Q: The target is a UspA domain-containing protein from Natrialbaceae, with this sequence: MVIIAAVDQTEPNDDVVREGRRLADAFGAPLHVVHALDRSTFIELERGQVEDEGETVPLEEVRGMGQTIASEALERIGVEGTPVGLVGEPAEEIIDYADRNDASHIVLGGRSRSPVGKALFGSVTQSVLLNTSRPVVSVHNEEA

The starting minibinder is: SEIEREFAELKEEIARLIEDEELRREMTRLLRAYRRFSRDPRRVLRFGRRLLRYFVRRARRRARQ

Folding the sequences together gives this model.
């Protein structure tokens, strides 16, 4: 059983990681901070290689890039947790990871509110919310 | 060093060519993460320039929407 905090590449992720740590402490469970990189981005990079050889980025390096992004989110807050990199379709990878690890909760970021007070979600967060059967904690960051 | 200068120039090109702050941050994080795994700085620079071309195209698509 783990608590999963899914961070995206845009700042801020601080409140997502903090809430994940708080829940992990409350349940006596480990915190896994995950970042999923979209495989389609790297496919698009390969299509732009007309002038170069067919140099590619191996999937293990892409997964490692995701792990690095997750690790930096933990370091910025100064909390303990396990950084995890995923690669594929991001929402599906996050949901699959949660299922494989029997996650009790998935913590996600909501975007800042619009001027009219509506909460805005990024596409990955919205897809996870709609497609997971696991409890989700949505954390809203205020605009800096 | 010359390699450090080339990376600094790439970062300045990112800031100049991609006005969308969210896209700039995404690209910068990807480049930094890739640099950690690659021990060949020339390969990292080539990756960074391909990434810049990709993100410039992506920024143009967003502007048309």
């Amino acid at each position: 059983m783990v608590i999963i905090a899914a961070v995206d590449q845009t700042e801020p992720n601080d409140d997502v990681v903090r809430e994940g740590r708080r829940l992990a402490d409350a349940f006596g469970a480990p915190l896994h901070v995950v970042h999923a990189l979209d495989r389609s981005t790297f496919i698009e990079l390969e299509r732009g290689q007309v002038e170069d050889e067919g140099e590619t980025v191996p999937l293990e390096e892409v997964r490692g890039m995701g792990q690095t992004i997750a690790s930096e989110a933990l370091e910025r807050i100064g909390v303990e947790g396990t950084p995890v990199g995923l690669v594929g379709e991001p929402a599906e990878e996050i949901i699959d990871y949660a299922d494989r690890n029997d996650a009790s909760h998935i913590v996600l970021g909501g975007r800042s509110r619009s001027p009219v007070g509506k909460a805005l979600f990024g596409s990955v967060t919205q897809s996870v919310l709609l497609n997971t059967s696991r409890p989700v904690v949505s954390v809203h960051n205020e605009e800096a | 060093s010359e390699i450090e200068r080339e990376f600094a120039e790439l970062k300045e090109e990112i800031a100049r060519l991609i006005e969308d702050e969210e896209l700039r941050r995404e690209m910068t994080r990807l480049l930094r993460a890739y640099r950690r795994f690659s021990r060949d700085p020339r390969r990292v620079l080539r990756f960074g320039r391909r990434l810049l071309r990709y993100f410039v195209r992506r920024a143009r698509r967003r502007a048309r929407q």

A: All structures and binding outcomes discussed here are computational predictions, not measurements.

Q: What does R32E, in the binder's second helix, do?

A: Predicted affinity is essentially unchanged. R32 forms a salt bridge with the target's E72, whereas glutamate finds no lasting partner, and binder R29 also slips off target T10. Since even reversing the charge is tolerated, that bridge seems to contribute little. The starting design stays.

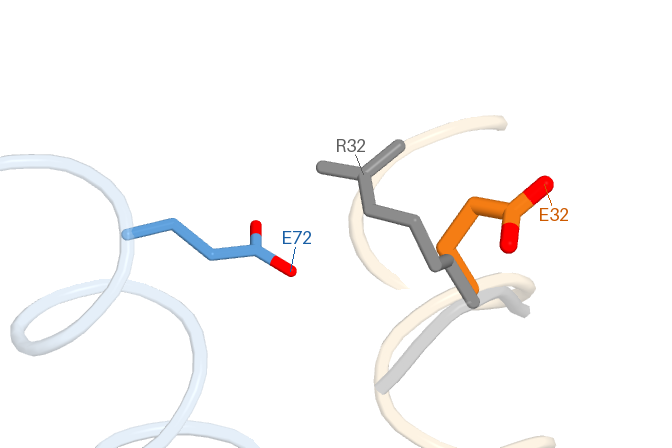
R32E beside target E72, with the old side chain in gray, the new one in orange and target residues in blue. Each close-up shows one of several predicted models, with close polar atoms joined by dashes; some don't hold up in repeat predictions, and the text doesn't count them.

Q: And R43N, in the third helix?

A: This swap is predicted to weaken binding. R43 lies against the target's E55 and pairs its positive charge with both E55 and E61. Asparagine is shorter and neutral, so it probably cannot span this acidic patch, though the modelled complex is too uncertain to show its contacts.

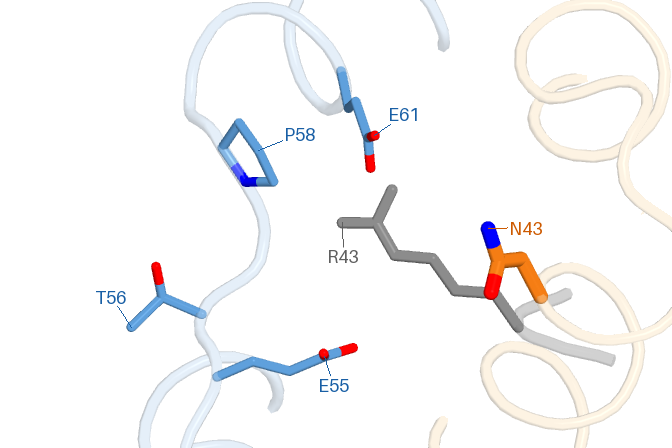
R43N with target E55, T56, P58 and E61.

Q: How does E22R, in the second helix, fare?

A: Predicted binding holds about level, so E22 stays. The glutamate rests on target T10 and forms a salt bridge with target R111. Arginine keeps the T10 contact and adds a hydrogen bond there, but puts like charges together near R111. Gain and loss may cancel.

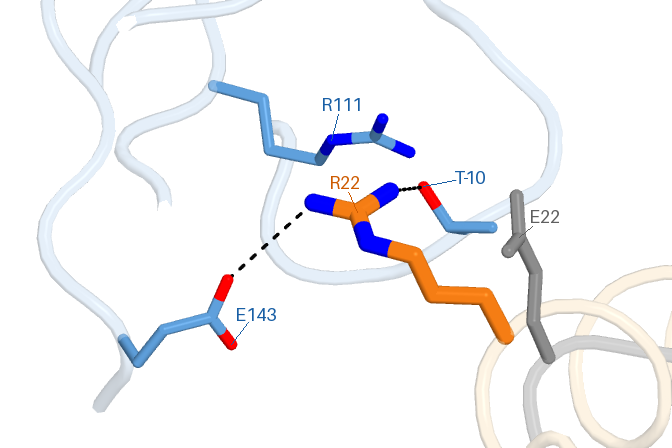
E22R with target T10, R111 and E143.

Q: What about A33T, further along that helix?

A: Predicted affinity decreases sharply. A33 nestles against the target's M65, T68 and I69. No reliable arrangement emerges with threonine, but its branched, polar side chain plausibly crowds a spot that fits a methyl group.

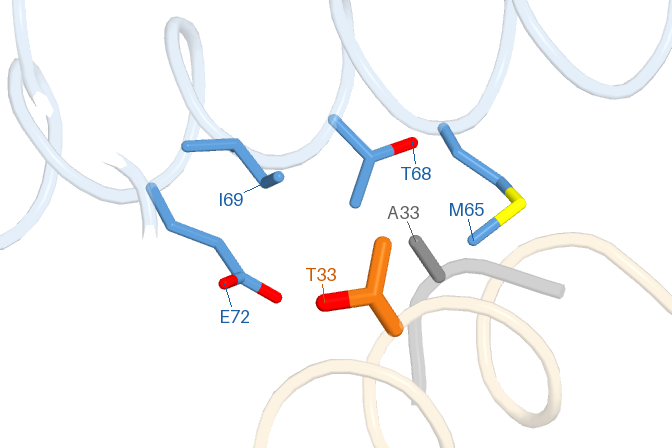
A33T with target M65, T68, I69 and E72.

Q: What happens with R29N, one turn earlier?

A: Predicted affinity increases, making this the best design so far. R29 hydrogen-bonds to the backbone of target Q9, lies along the Q9–E11 loop and forms a salt bridge with E11, but it also sits near the target's positive R76. Asparagine keeps only the backbone hydrogen bond. Relief from charge repulsion, with a less flexible side chain to hold in place, may outweigh the lost contacts.

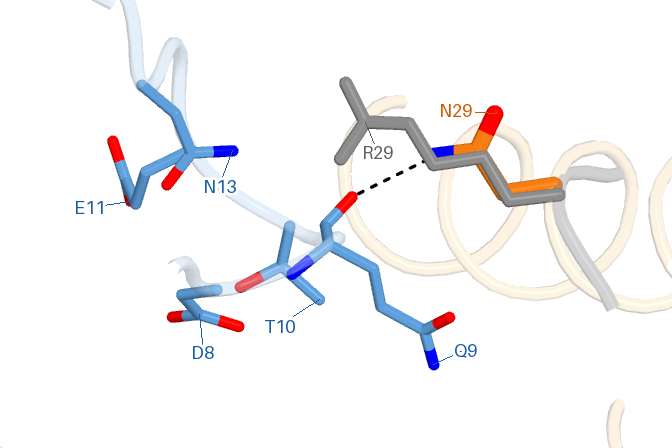
R29N with target D8, Q9, T10, E11 and N13.

Q: With N29 in place, what does L51I do in the third helix?

A: It is predicted to weaken binding. Both leucine and isoleucine touch target L45, while binder Y34 trades its contact with target V57 for a hydrogen bond to E61. The contacts give no clear cause. Isoleucine branches right next to the backbone, which may suit this helical position less well.

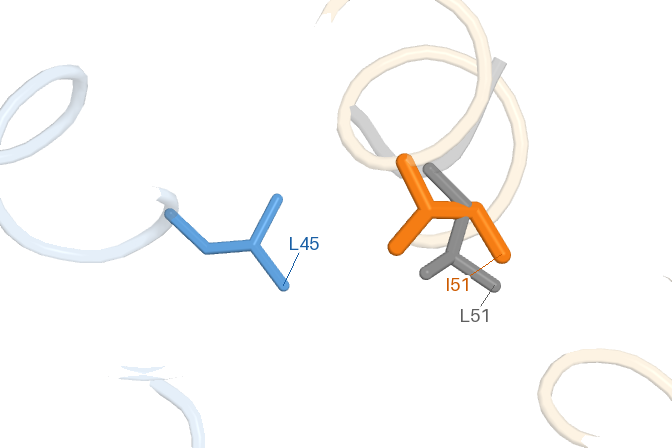
L51I beside target L45.

Q: Back in the second helix, what about R32G?

A: Predicted affinity decreases. The salt bridge to target E72 disappears, binder E26 loses touch with target Q9, and binder A33 with target T68. Glutamate gives up the same bridge at no apparent cost, so the likelier cause is glycine's flexibility loosening the helix.

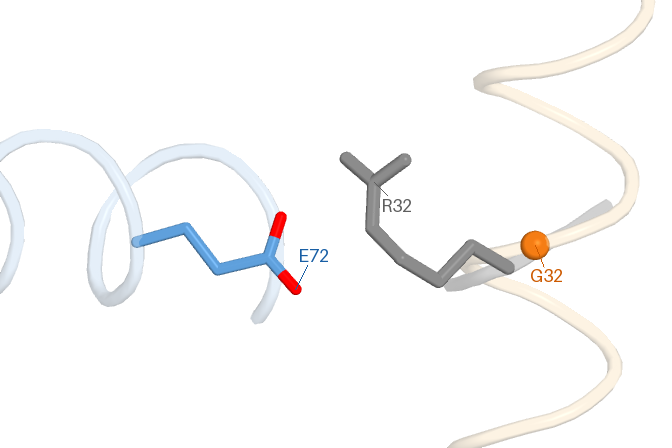
R32G beside target E72.

Q: And R36V, a turn further on?

A: There is no appreciable change in predicted affinity, and R36 is retained. In the best design so far it leans on target T68 and forms a salt bridge with E72. Valine keeps only the T68 contact, and binder R43 loses its bridge to target E55. Here too, pairing with E72 looks dispensable.

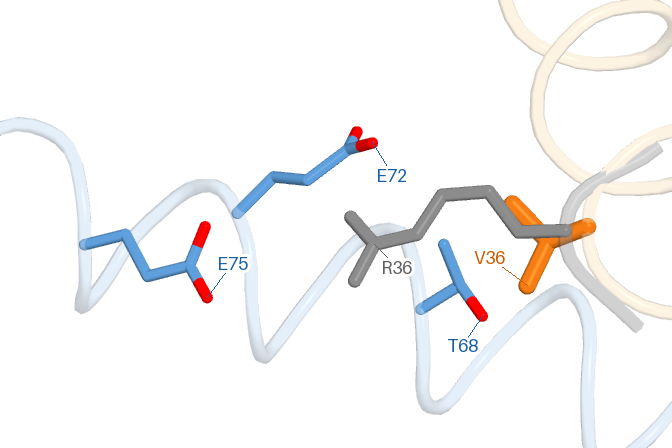
R36V with target T68, E72 and E75.

Q: What does F37V do next door?

A: It is predicted to strengthen binding greatly, and it joins N29 in the best design so far. Phenylalanine lies against the target's E61 and G64, and valine reaches M65 as well. Binder Y34 now touches and hydrogen-bonds to target E61, while binder R43 gains a hydrogen bond to the backbone of target T56. The smaller side chain probably lets the two helices settle together, bringing neighbouring residues within reach.

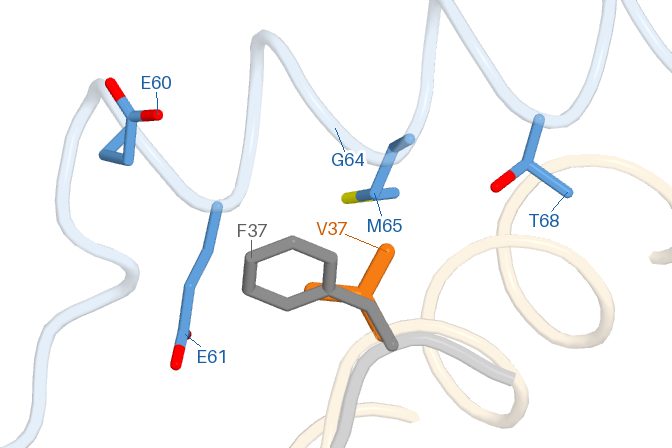
F37V with target E60, E61, G64, M65 and T68.

Q: On that design, how does E26D, in the second helix, turn out?

A: Predicted affinity drops. E26 lies across target Q9 and T10, whereas aspartate, with the same charge but one carbon fewer, reaches only Q9. Shorter reach and a lower preference for helices could both matter. A new hydrogen bond from binder Y54 to target E44 does not make up the difference.

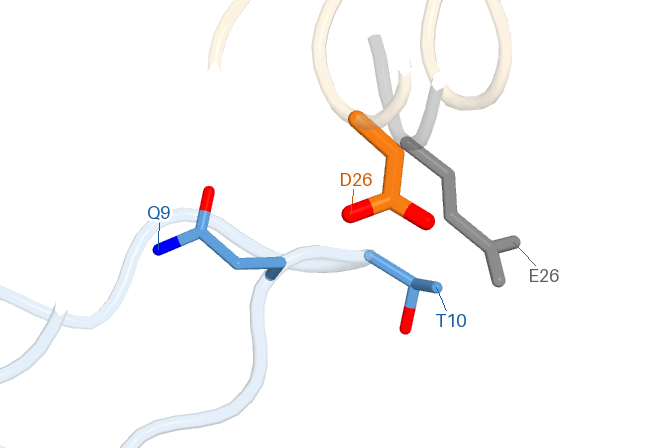
E26D with target Q9 and T10.

Q: What about L51V, in the third helix?

A: A large decrease in affinity is predicted. Valine still touches target L45, but binder F47 loses its contacts with target L45 and M65, despite new polar contacts elsewhere. Valine branches like isoleucine and is smaller still, so the two results suggest that leucine's shape and reach support this hydrophobic cluster.

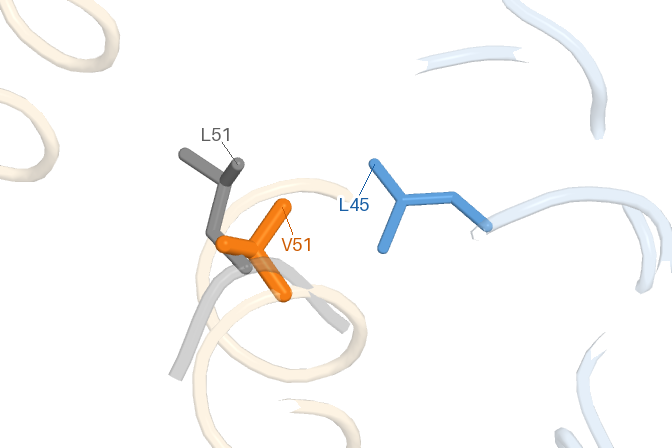
L51V beside target L45.

Q: What does E26R do?

A: This design is predicted to bind more weakly. Arginine touches target Q9 and T10 just as glutamate does, but binder L30 comes away from Q9 and binder Y54 from target T41. Binder R36 gains a salt bridge to target E75, and Y54 bonds to target E44, without offsetting the loss. Reaching the loop is apparently not enough, and the bulkier, positive side chain may shift how the binder sits.

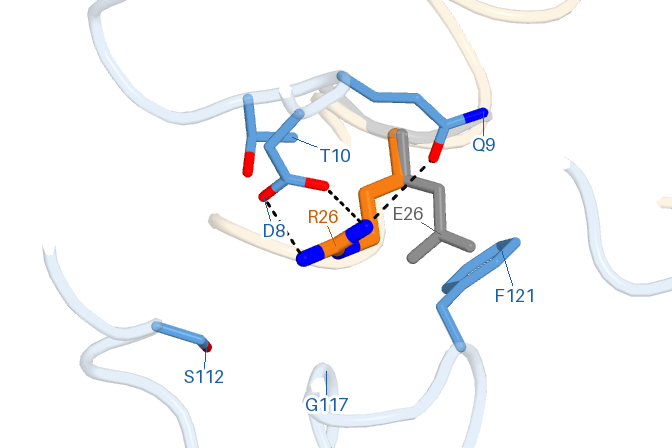
E26R with target D8, Q9, T10, S112, G117 and F121.

Q: And F47S, in the third helix?

A: Predicted affinity decreases. F47 fills a hydrophobic patch made of the target's F42, L45, V57 and M65, while serine only grazes L45. Binder Y34 gains contact with L45 but loses target E61, and binder R50 picks up target G48 and E51. These rearrangements seem a poor substitute for burying an aromatic ring.

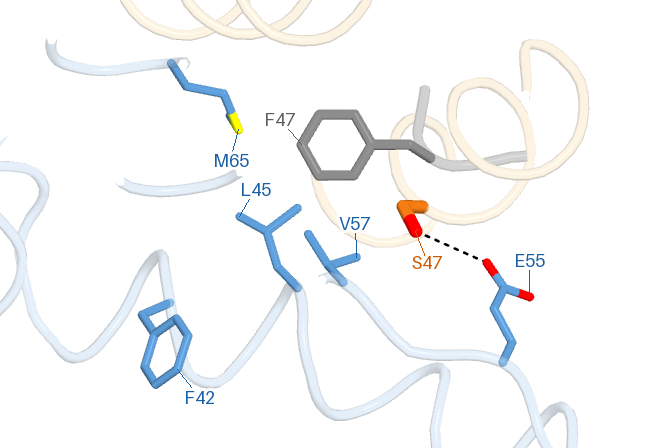
F47S with target F42, L45, E55, V57 and M65.

Q: How does E26P fare?

A: The swap is predicted to weaken binding. Proline keeps the contact with target Q9 and exchanges T10 for F121. It also lacks the backbone hydrogen that helices use for bonding, so it may distort this stretch. Glutamate stays, having outperformed aspartate, arginine and proline in the predictions.

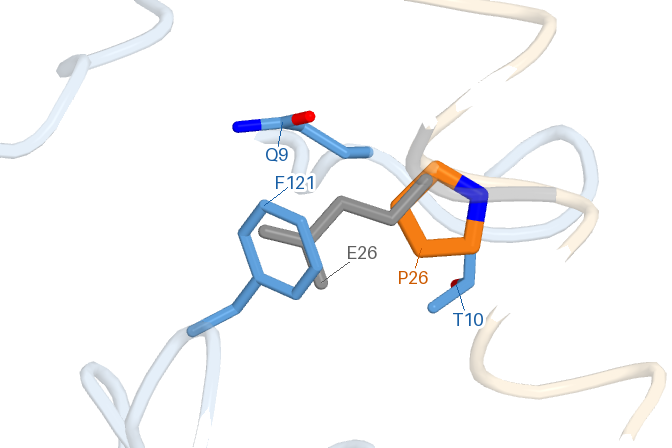
E26P with target Q9, T10 and F121.

Q: What about the neighbouring swap, M27A?

A: Predicted affinity increases, so A27 joins N29 and V37 in the best design so far. Neither methionine nor alanine makes a persistent contact with the target, which leaves the gain unexplained by contacts. Alanine may stabilise the helix or alter how the binder's own helices fit together.

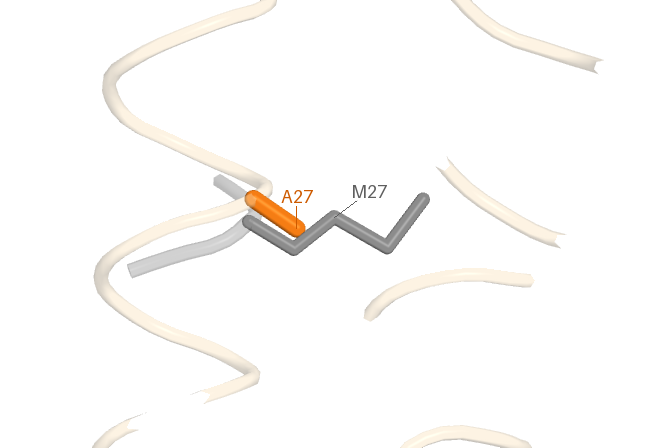
M27A, with no target residue close enough to be drawn.

Q: What does R25K, in the same helix, do?

A: Predicted affinity stays about the same, and R25 is kept. Arginine rests on target T10 and hydrogen-bonds to its backbone, whereas lysine only brushes it. Binder E26 and R32 also lose their packing against target Q9 and E72, respectively. These contacts appear to add little here.

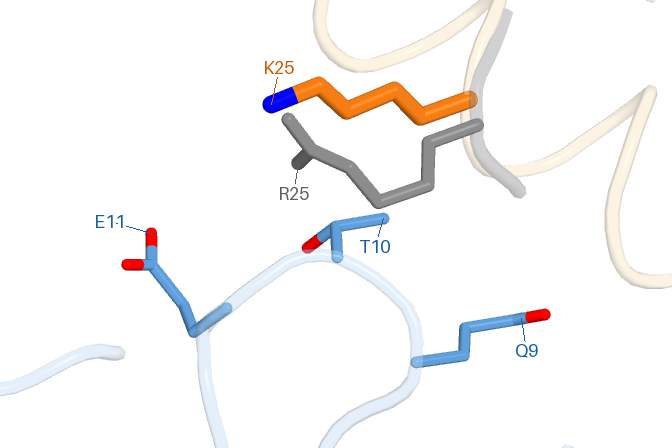
R25K with target Q9, T10 and E11.

Q: And A33G?

A: It is predicted to weaken binding severely. Without alanine's methyl group, the snug fit against target M65, T68 and I69 dwindles to faint contact with M65 and T68. Glycine probably leaves a gap and loosens the helix. Together with the threonine result, this suggests little room for either a smaller or a larger residue.

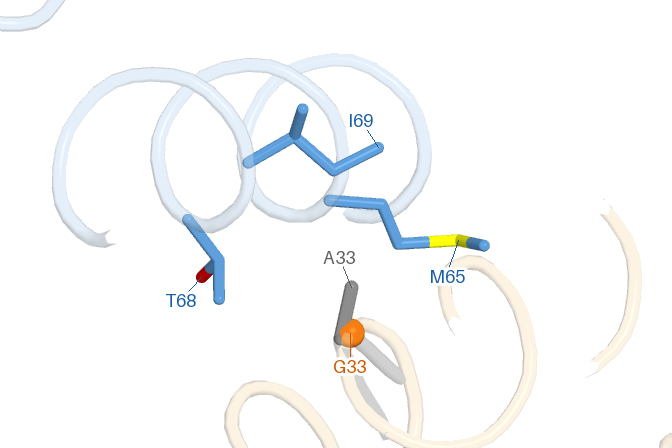
A33G with target M65, T68 and I69.

Q: Which design comes out best overall?

A: The one carrying M27A/R29N/F37V, which has a confidently modelled interface and much higher predicted affinity than the start. Its sequence is: SEIEREFAELKEEIARLIEDEELRREATNLLRAYRRVSRDPRRVLRFGRRLLRYFVRRARRRARQ

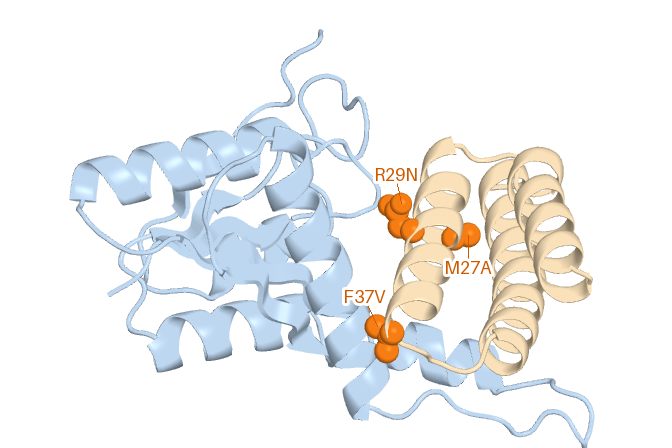
The final complex, with the target in pale blue, the binder in pale orange and the side chains that differ from the start as orange spheres.

Q: What does this target want from a binder?

A: The predictions favor a closely fitted hydrophobic centre. Against the target helix bearing G64, M65, T68 and I69, they favor alanine at binder position 33 and a compact valine at 37. Against the patch around target F42, L45 and V57, they favor a large nonpolar residue such as F47, supported by leucine at 51. Binder L30, Y34 and Y54 extend this surface, though no swap tests them directly.

Around that centre, they favor binder R43 facing target E55 and E61, with glutamate at 26 and a short, neutral hydrogen-bonding residue at 29 along the target's Q9 loop. Binder positions 22, 25, 32 and 36 each tolerate a swap, so their salt bridges and hydrogen bonds seem less important. Away from the interface, alanine is preferred to methionine at 27.

The predictions argue against glycine or proline in the binder's contacting second helix, threonine at 33, a bulky ring at 37, a small polar residue at 47, and isoleucine or valine at 51.